# Side-chain preferences of a minibinder against a Microvirga DUF6894 protein

The target was a DUF6894 domain-containing protein from Microvirga, represented by this sequence: MARYYFDIHDGAQSVRDDDGAEFDSLDAAVQAATRSAAEIGTIRLGRGDTRDVVIEVRDERSQRVCTVKASMDREREEYYRLSVVG

The starting design was a 68-residue minibinder: QPPNFTLKEVKAEIRKTVKILSAYLKKSGGDLKESIDRIFARAKLEYPKYADELDKLKVELEAKYLNQ

Modelled complex:
């Protein structure tokens, strides 16, 4: 059980996570960050914004341990491209 | 390939995702109810066998995060 912090960059602003959340593992934190990035991307694409959504996962030592990116391409179909860097 | 997650695992991921989105939307603006609706609609499509339990979880999270 460790606490991880999710800093979100949506192209318009950056939102620092001051609270974090506890996870059983880094993999669990990355899974939650991935789902969150996808949902934020859905929200922004629905407003016509195709800029990347990036979530940086930090540990309790403020070290960036993973980056998740949702990339969107707006044509006739909505889709997501998720990347995980650990 | 579809993951074969248990109900417990599906619920845990949703709880964590909604918590993260709540914090994000509080600062960035947006409709958390809309996000909750999408999350559960997708979850029920992915796991139709869990639909009743997911409906219960949805009510719980709406009460927790949308109760102003």
């Amino acid at each position: 059980m460790a606490r991880y912090y999710f800093d979100i960059h949506d192209g318009a602003q950056s939102v620092r996570d001051d609270d974090g959340a506890e996870f059983d593992s880094l993999d669990a934190a990355v899974q939650a960050a991935t789902r969150s990035a996808a949902e934020i991307g859905t929200i922004r694409l629905g407003r016509g914004d195709t800029r990347d959504v990036v979530i940086e996962v930090r540990d309790e030592r403020s070290q960036r341990v993973c980056t998740v990116k949702a990339s969107m391409d707006r044509e006739r179909e909505e889709y997501y491209r998720l990347s995980v860097v650990g | 390939q579809p993951p074969n997650f248990t109900l417990k695992e599906v619920k845990a991921e949703i709880r964590k995702t909604v918590k993260i989105l709540s914090a994000y939307l509080k600062k960035s603006g947006g409709d958390l109810k809309e996000s909750i609706d999408r999350i559960f609609a997708r979850a029920k499509l992915e796991y139709p066998k869990y639909a009743d339990e997911l409906d219960k979880l949805k009510v719980e999270l709406e009460a927790k995060y949308l109760n102003q």

The site combined a helical face of the target, bearing Gln31, Arg35, Glu39, Ile40 and Ile43, with neighbouring strand and loop residues such as Phe6, Ile8, Asp10 and Phe23. The binder met it with its first two helices. All structures and binding effects described here came from computation rather than measurement. Each mutation was made in the working design, the best available at that point.

## 1. Lys16 to Arg

In the binder's first helix, Lys16, which lay against target Phe23, became Arg. This variant's predicted binding was on par with that of the starting design, which was retained. Arginine still met Phe23, suggesting that either long, positive side chain could serve.

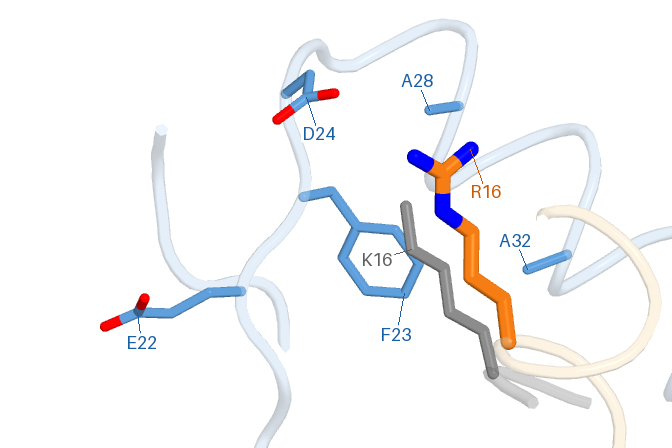
Lys16 (gray) to Arg (orange), with target residues in blue, including Phe23 and Ala32. Each close-up shows one of several predicted models, with close polar atoms joined by dashes; the text follows the consensus of the predictions, so the two can differ.

## 2. Arg38 to Pro

Binder Arg38, in the second helix, formed a salt bridge with target Glu39 and touched Thr42. After its mutation to Pro, computed affinity held, and the working design stood. Proline had no steady target contact, while binder Lys19 and Leu21 gained packing elsewhere. Proline usually disrupts helices, and the contacts did not clearly explain this tolerance.

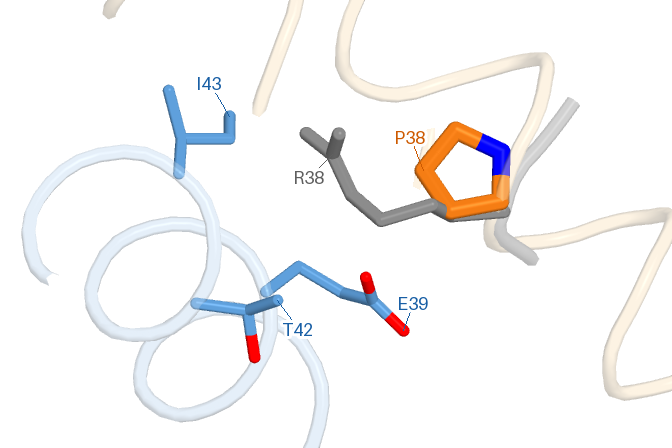
Arg38 to Pro beside target Glu39, Thr42 and Ile43.

## 3. Tyr24 to Ala

Binder Tyr24, in the first helix, rested against target Ile8, Val15 and Ile40 and hydrogen-bonded to Asp10. Mutating it to Ala made for a worse predicted binder, which was set aside. Alanine reached only Ile8 and the pose shifted, probably because a methyl group could replace neither ring nor hydroxyl.

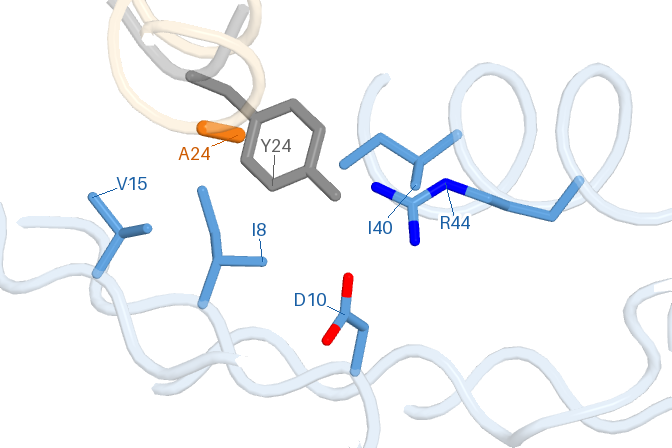
Tyr24 to Ala among target Ile8, Asp10, Val15 and Ile40.

## 4. Leu21 to His

Binder Leu21, a first-helix residue touching target Glu39 and Ile40, became His. The modelled complex was about as stable as before, so Leu stayed. Histidine kept both contacts and hydrogen-bonded to target Ser36, a gain perhaps offset by losses such as the hydrogen bond from binder Ser35 to target Glu39.

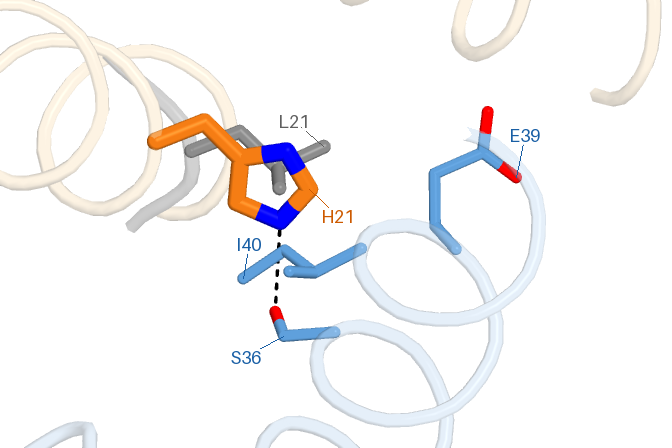
Leu21 to His near target Ser36, Glu39 and Ile40.

## 5. Tyr24 to Val

Binder Tyr24, with its hydrophobic contacts and its bond to target Asp10, was next changed to Val. The prediction was that this greatly weakened binding, and Tyr was retained. The variant could not be placed reliably on the target. A short, branched side chain presumably could not span the surface that tyrosine covered.

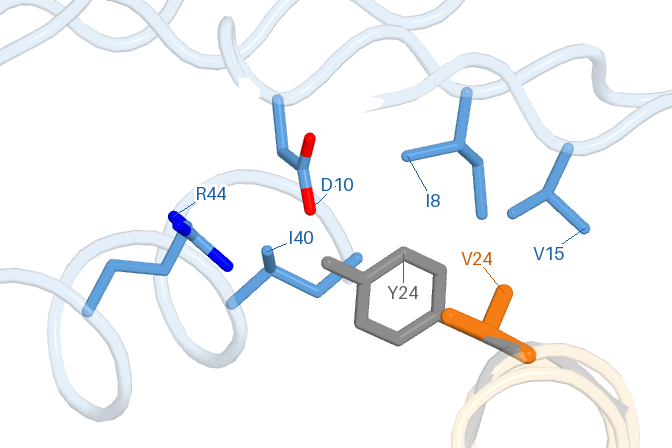
Tyr24 to Val, overlaid on the earlier pose, with target Ile8, Asp10 and Ile40.

## 6. Glu46 to Asp

Binder Glu46, which formed a salt bridge from the second helix to target Arg35, was shortened to Asp. Predicted binding was far stronger, and this variant became the working design. Asp46 itself had no steady target contact, but binder Pro3 now met target Gln31, and binder Phe5 met target Asp27 and Ala28. The benefit may have been indirect, arising from engagement of the binder's N-terminal loop.

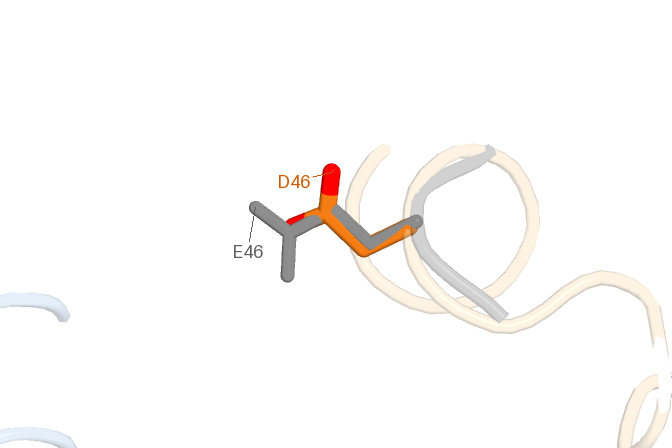
Glu46 to Asp, with the earlier binder overlaid on the new pose.

## 7. Tyr24 to Gly

Binder Tyr24 now hydrogen-bonded to target Asp10 and Arg44 and leaned on Ile40. On its mutation to Gly, computed affinity fell sharply, and the variant was dropped. Glycine only grazed target Ile8, the pose moved, and the N-terminal loop contacts disappeared. Removing the side chain probably cost an anchor and may also have loosened the helix.

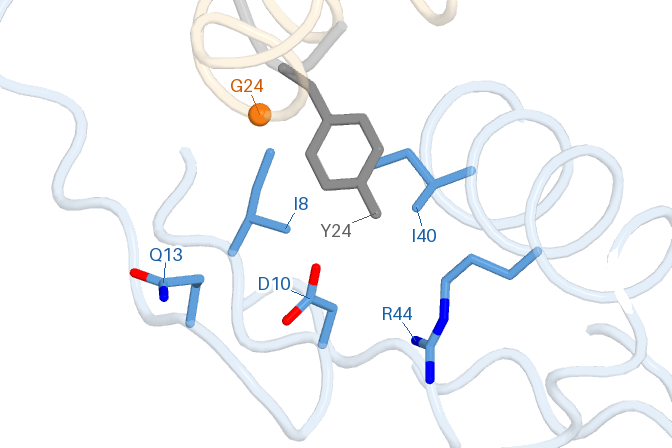
Tyr24 to Gly with target Ile8, Asp10, Ile40 and Arg44.

## 8. Arg42 to Ser

Binder Arg42, in the second helix, made only glancing contact with target Arg35. Mutating it to Ser gave a better predicted binder, which was carried forward. Serine's own contact was just as marginal, but binder Asp46 gained a salt bridge with Arg35, and binder Ala12 reached target Phe23. Removing a positive charge likely made the target arginine easier to accommodate.

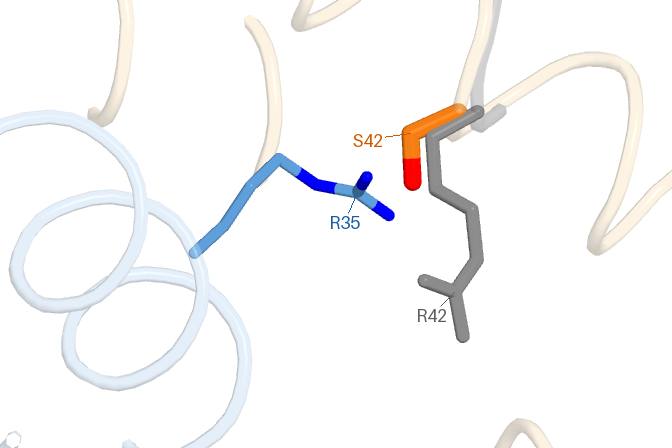
Arg42 to Ser next to target Arg35.

## 9. Phe5 to Tyr

In the binder's N-terminal loop, Phe5 lay across target Asp27, Ala28 and Gln31. With Tyr in its place, the complex was predicted to be far less stable, so Phe stayed. Tyrosine touched only Gln31, and binder Lys8 lost a salt bridge with target Asp24. The added hydroxyl may have prevented the ring from seating.

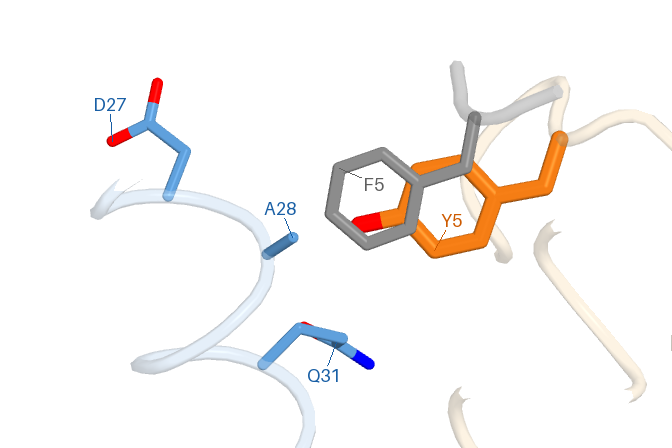
Phe5 to Tyr beside target Asp27, Ala28 and Gln31.

## 10. Asp46 to His

Binder Asp46, now paired with target Arg35, became His. The mutation was expected to weaken binding greatly and was rejected. Histidine made no steady target contact, and binder Pro3, Ala12 and Leu21 also lost contacts. Losing the negative charge probably mattered, although charge alone could not explain the earlier advantage of Asp over Glu.

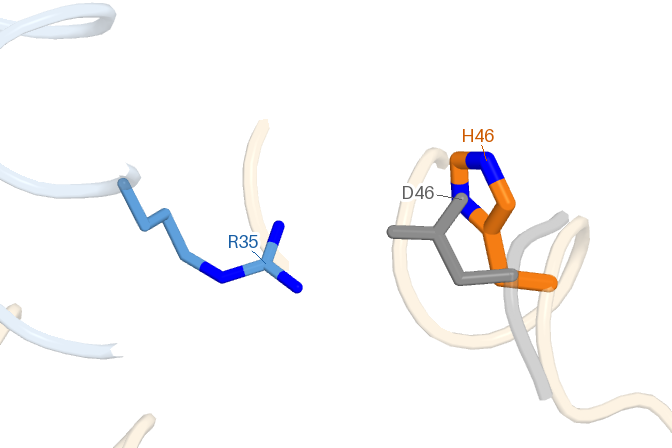
Asp46 to His near target Arg35.

## 11. Glu13 to Asp

Binder Glu13, a first-helix residue that touched target Gln31 and Ala32 and formed a salt bridge with Arg35, became Asp. Modelled binding was weaker than that of the working design, which stood. Aspartate kept these partners, but binder Pro3, Lys16 and Leu21 lost contacts. The shorter side chain may have held its bridge at the expense of fit elsewhere.

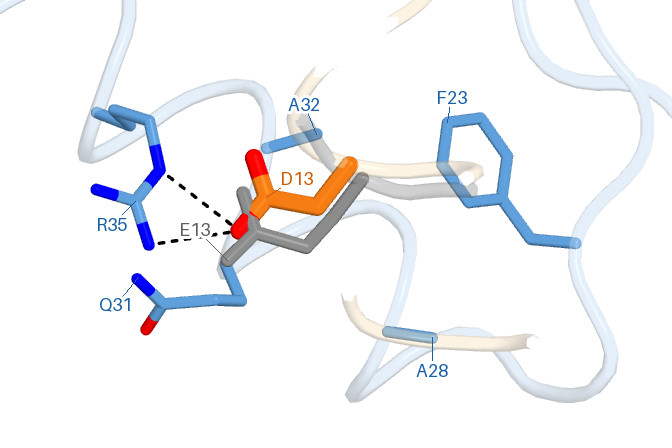
Glu13 to Asp with target Gln31, Ala32 and Arg35.

## 12. Glu9 to Tyr

Binder Glu9, early in the first helix, sat near the like charge of target Asp24. With its mutation to Tyr, predicted affinity decreased steeply, and Glu remained. Tyrosine merely brushed target Gln31, while binder Pro3 and Phe5 lost contacts. Any relief from repulsion was apparently outweighed by disturbance of the loop.

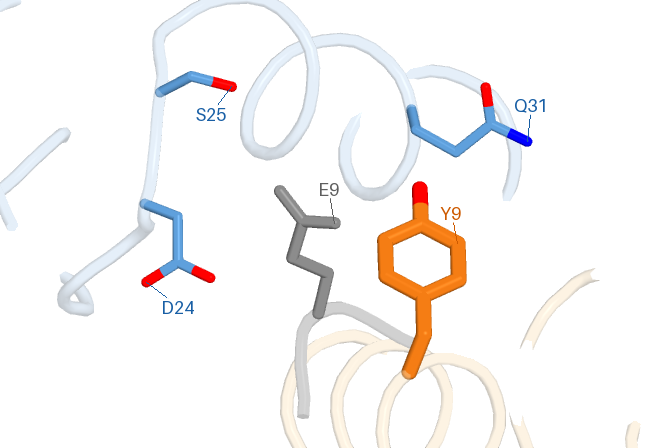
Glu9 to Tyr near target Asp24, Ser25 and Gln31.

## 13. Leu21 to Trp

Binder Leu21 now rested against target Ser36 and Glu39. Mutating it to Trp made for a far worse predicted binder, which was discarded. No reliable binding arrangement emerged, plausibly because the indole was too large to fit against the target helix.

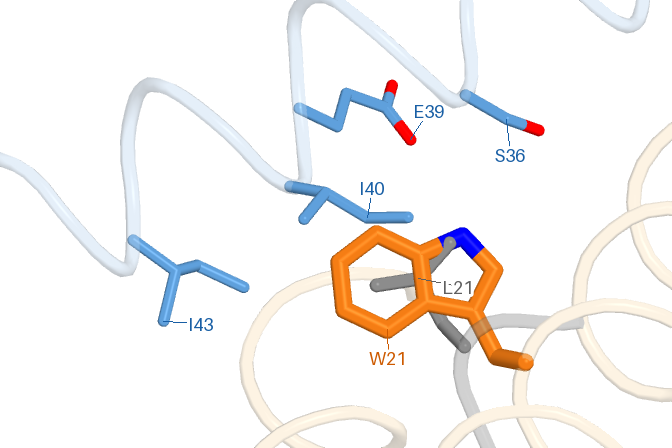
Leu21 to Trp with target Ser36, Glu39, Ile40 and Ile43.

## 14. Leu21 to Val

The same binder leucine, against target Ser36 and Glu39, was changed to Val. The modelled complex was more stable, and this became the working design. Valine touched only Glu39, but binder Glu9 gained a hydrogen bond to target Ser25, and binder Ile14 met target Arg35. The smaller side chain may have let the first helix settle more favourably.

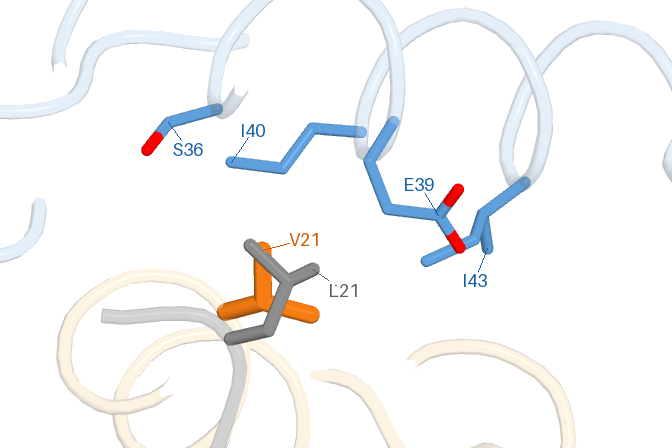
Leu21 to Val with target Ser36, Glu39, Ile40 and Ile43.

## 15. Pro3 to Tyr

Binder Pro3, a loop residue now only skimming target Gln31, became Tyr. Binding was predicted to be essentially unchanged, and Pro was kept. Tyrosine found no steady partner, suggesting that this position contributed little.

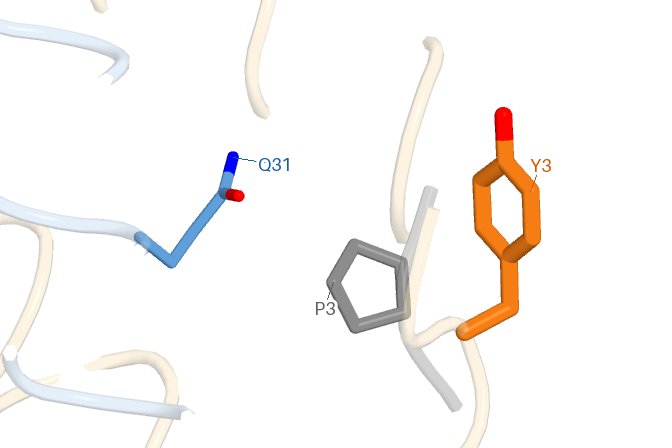
Pro3 to Tyr near target Gln31.

## 16. Ile14 to Tyr

Binder Ile14, in the first helix and in contact with target Arg35, became Tyr. Computed binding was weaker than that of the working design, so Ile stayed. Tyrosine added a hydrogen bond to Arg35, but binder Lys8 and Glu9 lost contacts. The larger ring may have nudged the start of the helix away.

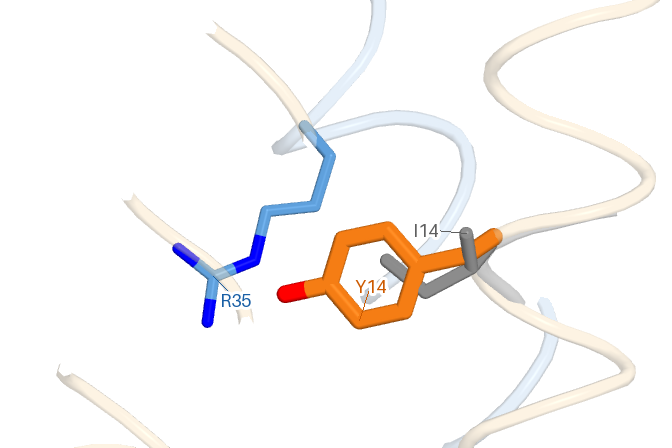
Ile14 to Tyr beside target Arg35.

## 17. Glu9 to Asp

Binder Glu9 now touched target Asp24 and Ala28 and hydrogen-bonded to Ser25. On mutation to Asp, predicted affinity held, and the working design was retained. Aspartate lost these interactions and sat near the negative charge of Asp24. New hydrogen bonds, from binder Glu13 to target Gln31 and from binder Lys16 to the backbone of target Gly20, possibly compensated.

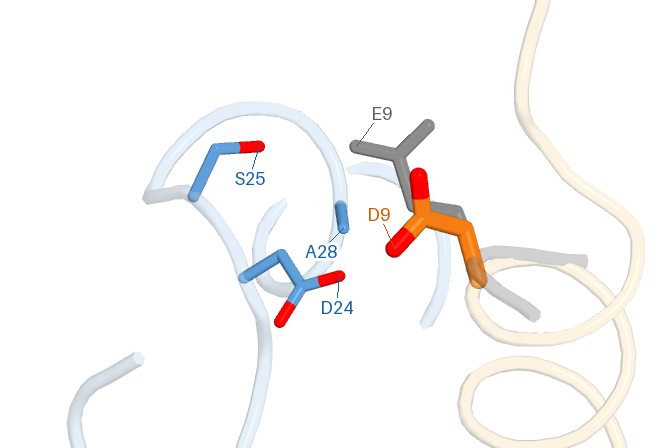
Glu9 to Asp with target Asp24, Ser25 and Ala28.

## 18. Glu9 to Tyr in the Val21 background

Binder Glu9, contacting target Asp24, Ser25 and Ala28, was again mutated to Tyr. This gave a worse predicted binder and was not adopted. Tyrosine hydrogen-bonded to Asp24, but binder Lys8, Ala12 and Glu13 each lost packing. As before, the ring seemed to unsettle its neighbours.

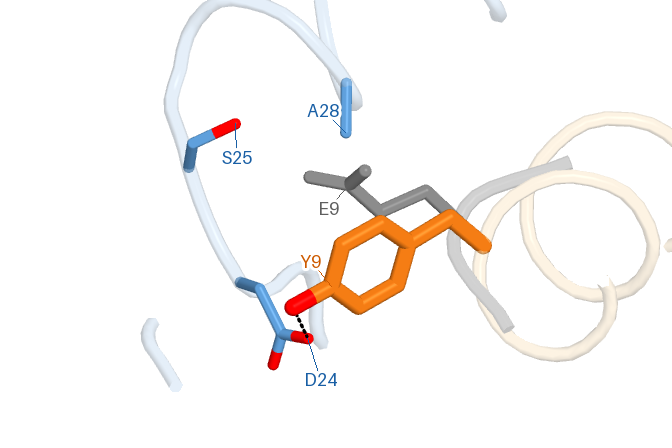
Glu9 to Tyr with target Asp24, Ser25 and Ala28.

## 19. Asp52 to Lys

Binder Asp52, in the third helix, had no lasting contact with the target. With Lys there, the modelled complex was about as stable as before, and Asp stayed. Lysine also found no partner, which probably explained the tolerance of charge reversal, although binder Glu9 lost its contacts with target Ser25 and Ala28.

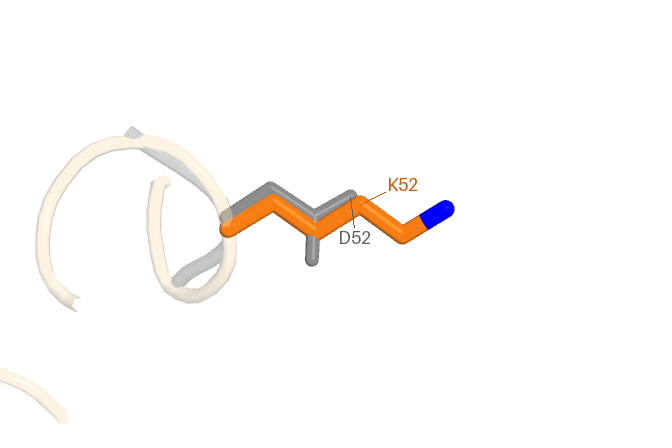
Asp52 to Lys, with no target residue close enough to be drawn.

## The final design and the preferences of the site

The best design overall was design 14, which combined Glu46 to Asp, Arg42 to Ser and Leu21 to Val: QPPNFTLKEVKAEIRKTVKIVSAYLKKSGGDLKESIDRIFASAKLDYPKYADELDKLKVELEAKYLNQ

It was predicted to bind far better than the starting design, through a confidently modelled interface.

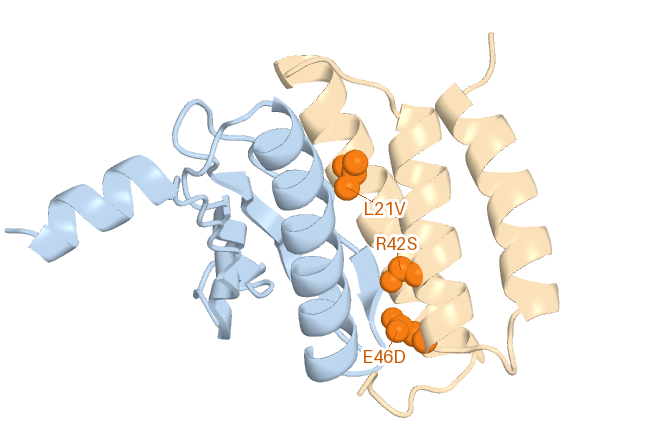
The final complex, with the target pale blue, the binder pale orange and the side chains that differ from the start as orange spheres.

The predictions favoured an interface carried by the binder's first helix, with an aromatic residue near each end. Binder Tyr24 covered target Ile8 and Ile40 while hydrogen-bonding to Asp10 and Arg44, and binder Phe5 laid an unsubstituted ring across target Asp27, Ala28 and Gln31. Between them, binder position 21 did best with a small hydrophobic side chain, and position 16 accepted either Lys or Arg against target Phe23. Binder Thr17 and Ile20 also lay in the interface but were not varied.

Around target Arg35, the models preferred acidic partners of particular lengths, Glu at binder position 13 and Asp at 46, with small, neutral Ser rather than Arg at 42. Binder positions 3, 38 and 52 each tolerated the one substitution tried. The predictions argued against shrinking binder Tyr24, adding a hydroxyl to Phe5, replacing Asp46 with His, or introducing Tyr at 9 or 14 or Trp at 21. They generally favoured preserving contacts along the whole first helix and N-terminal loop over gaining a single local hydrogen bond.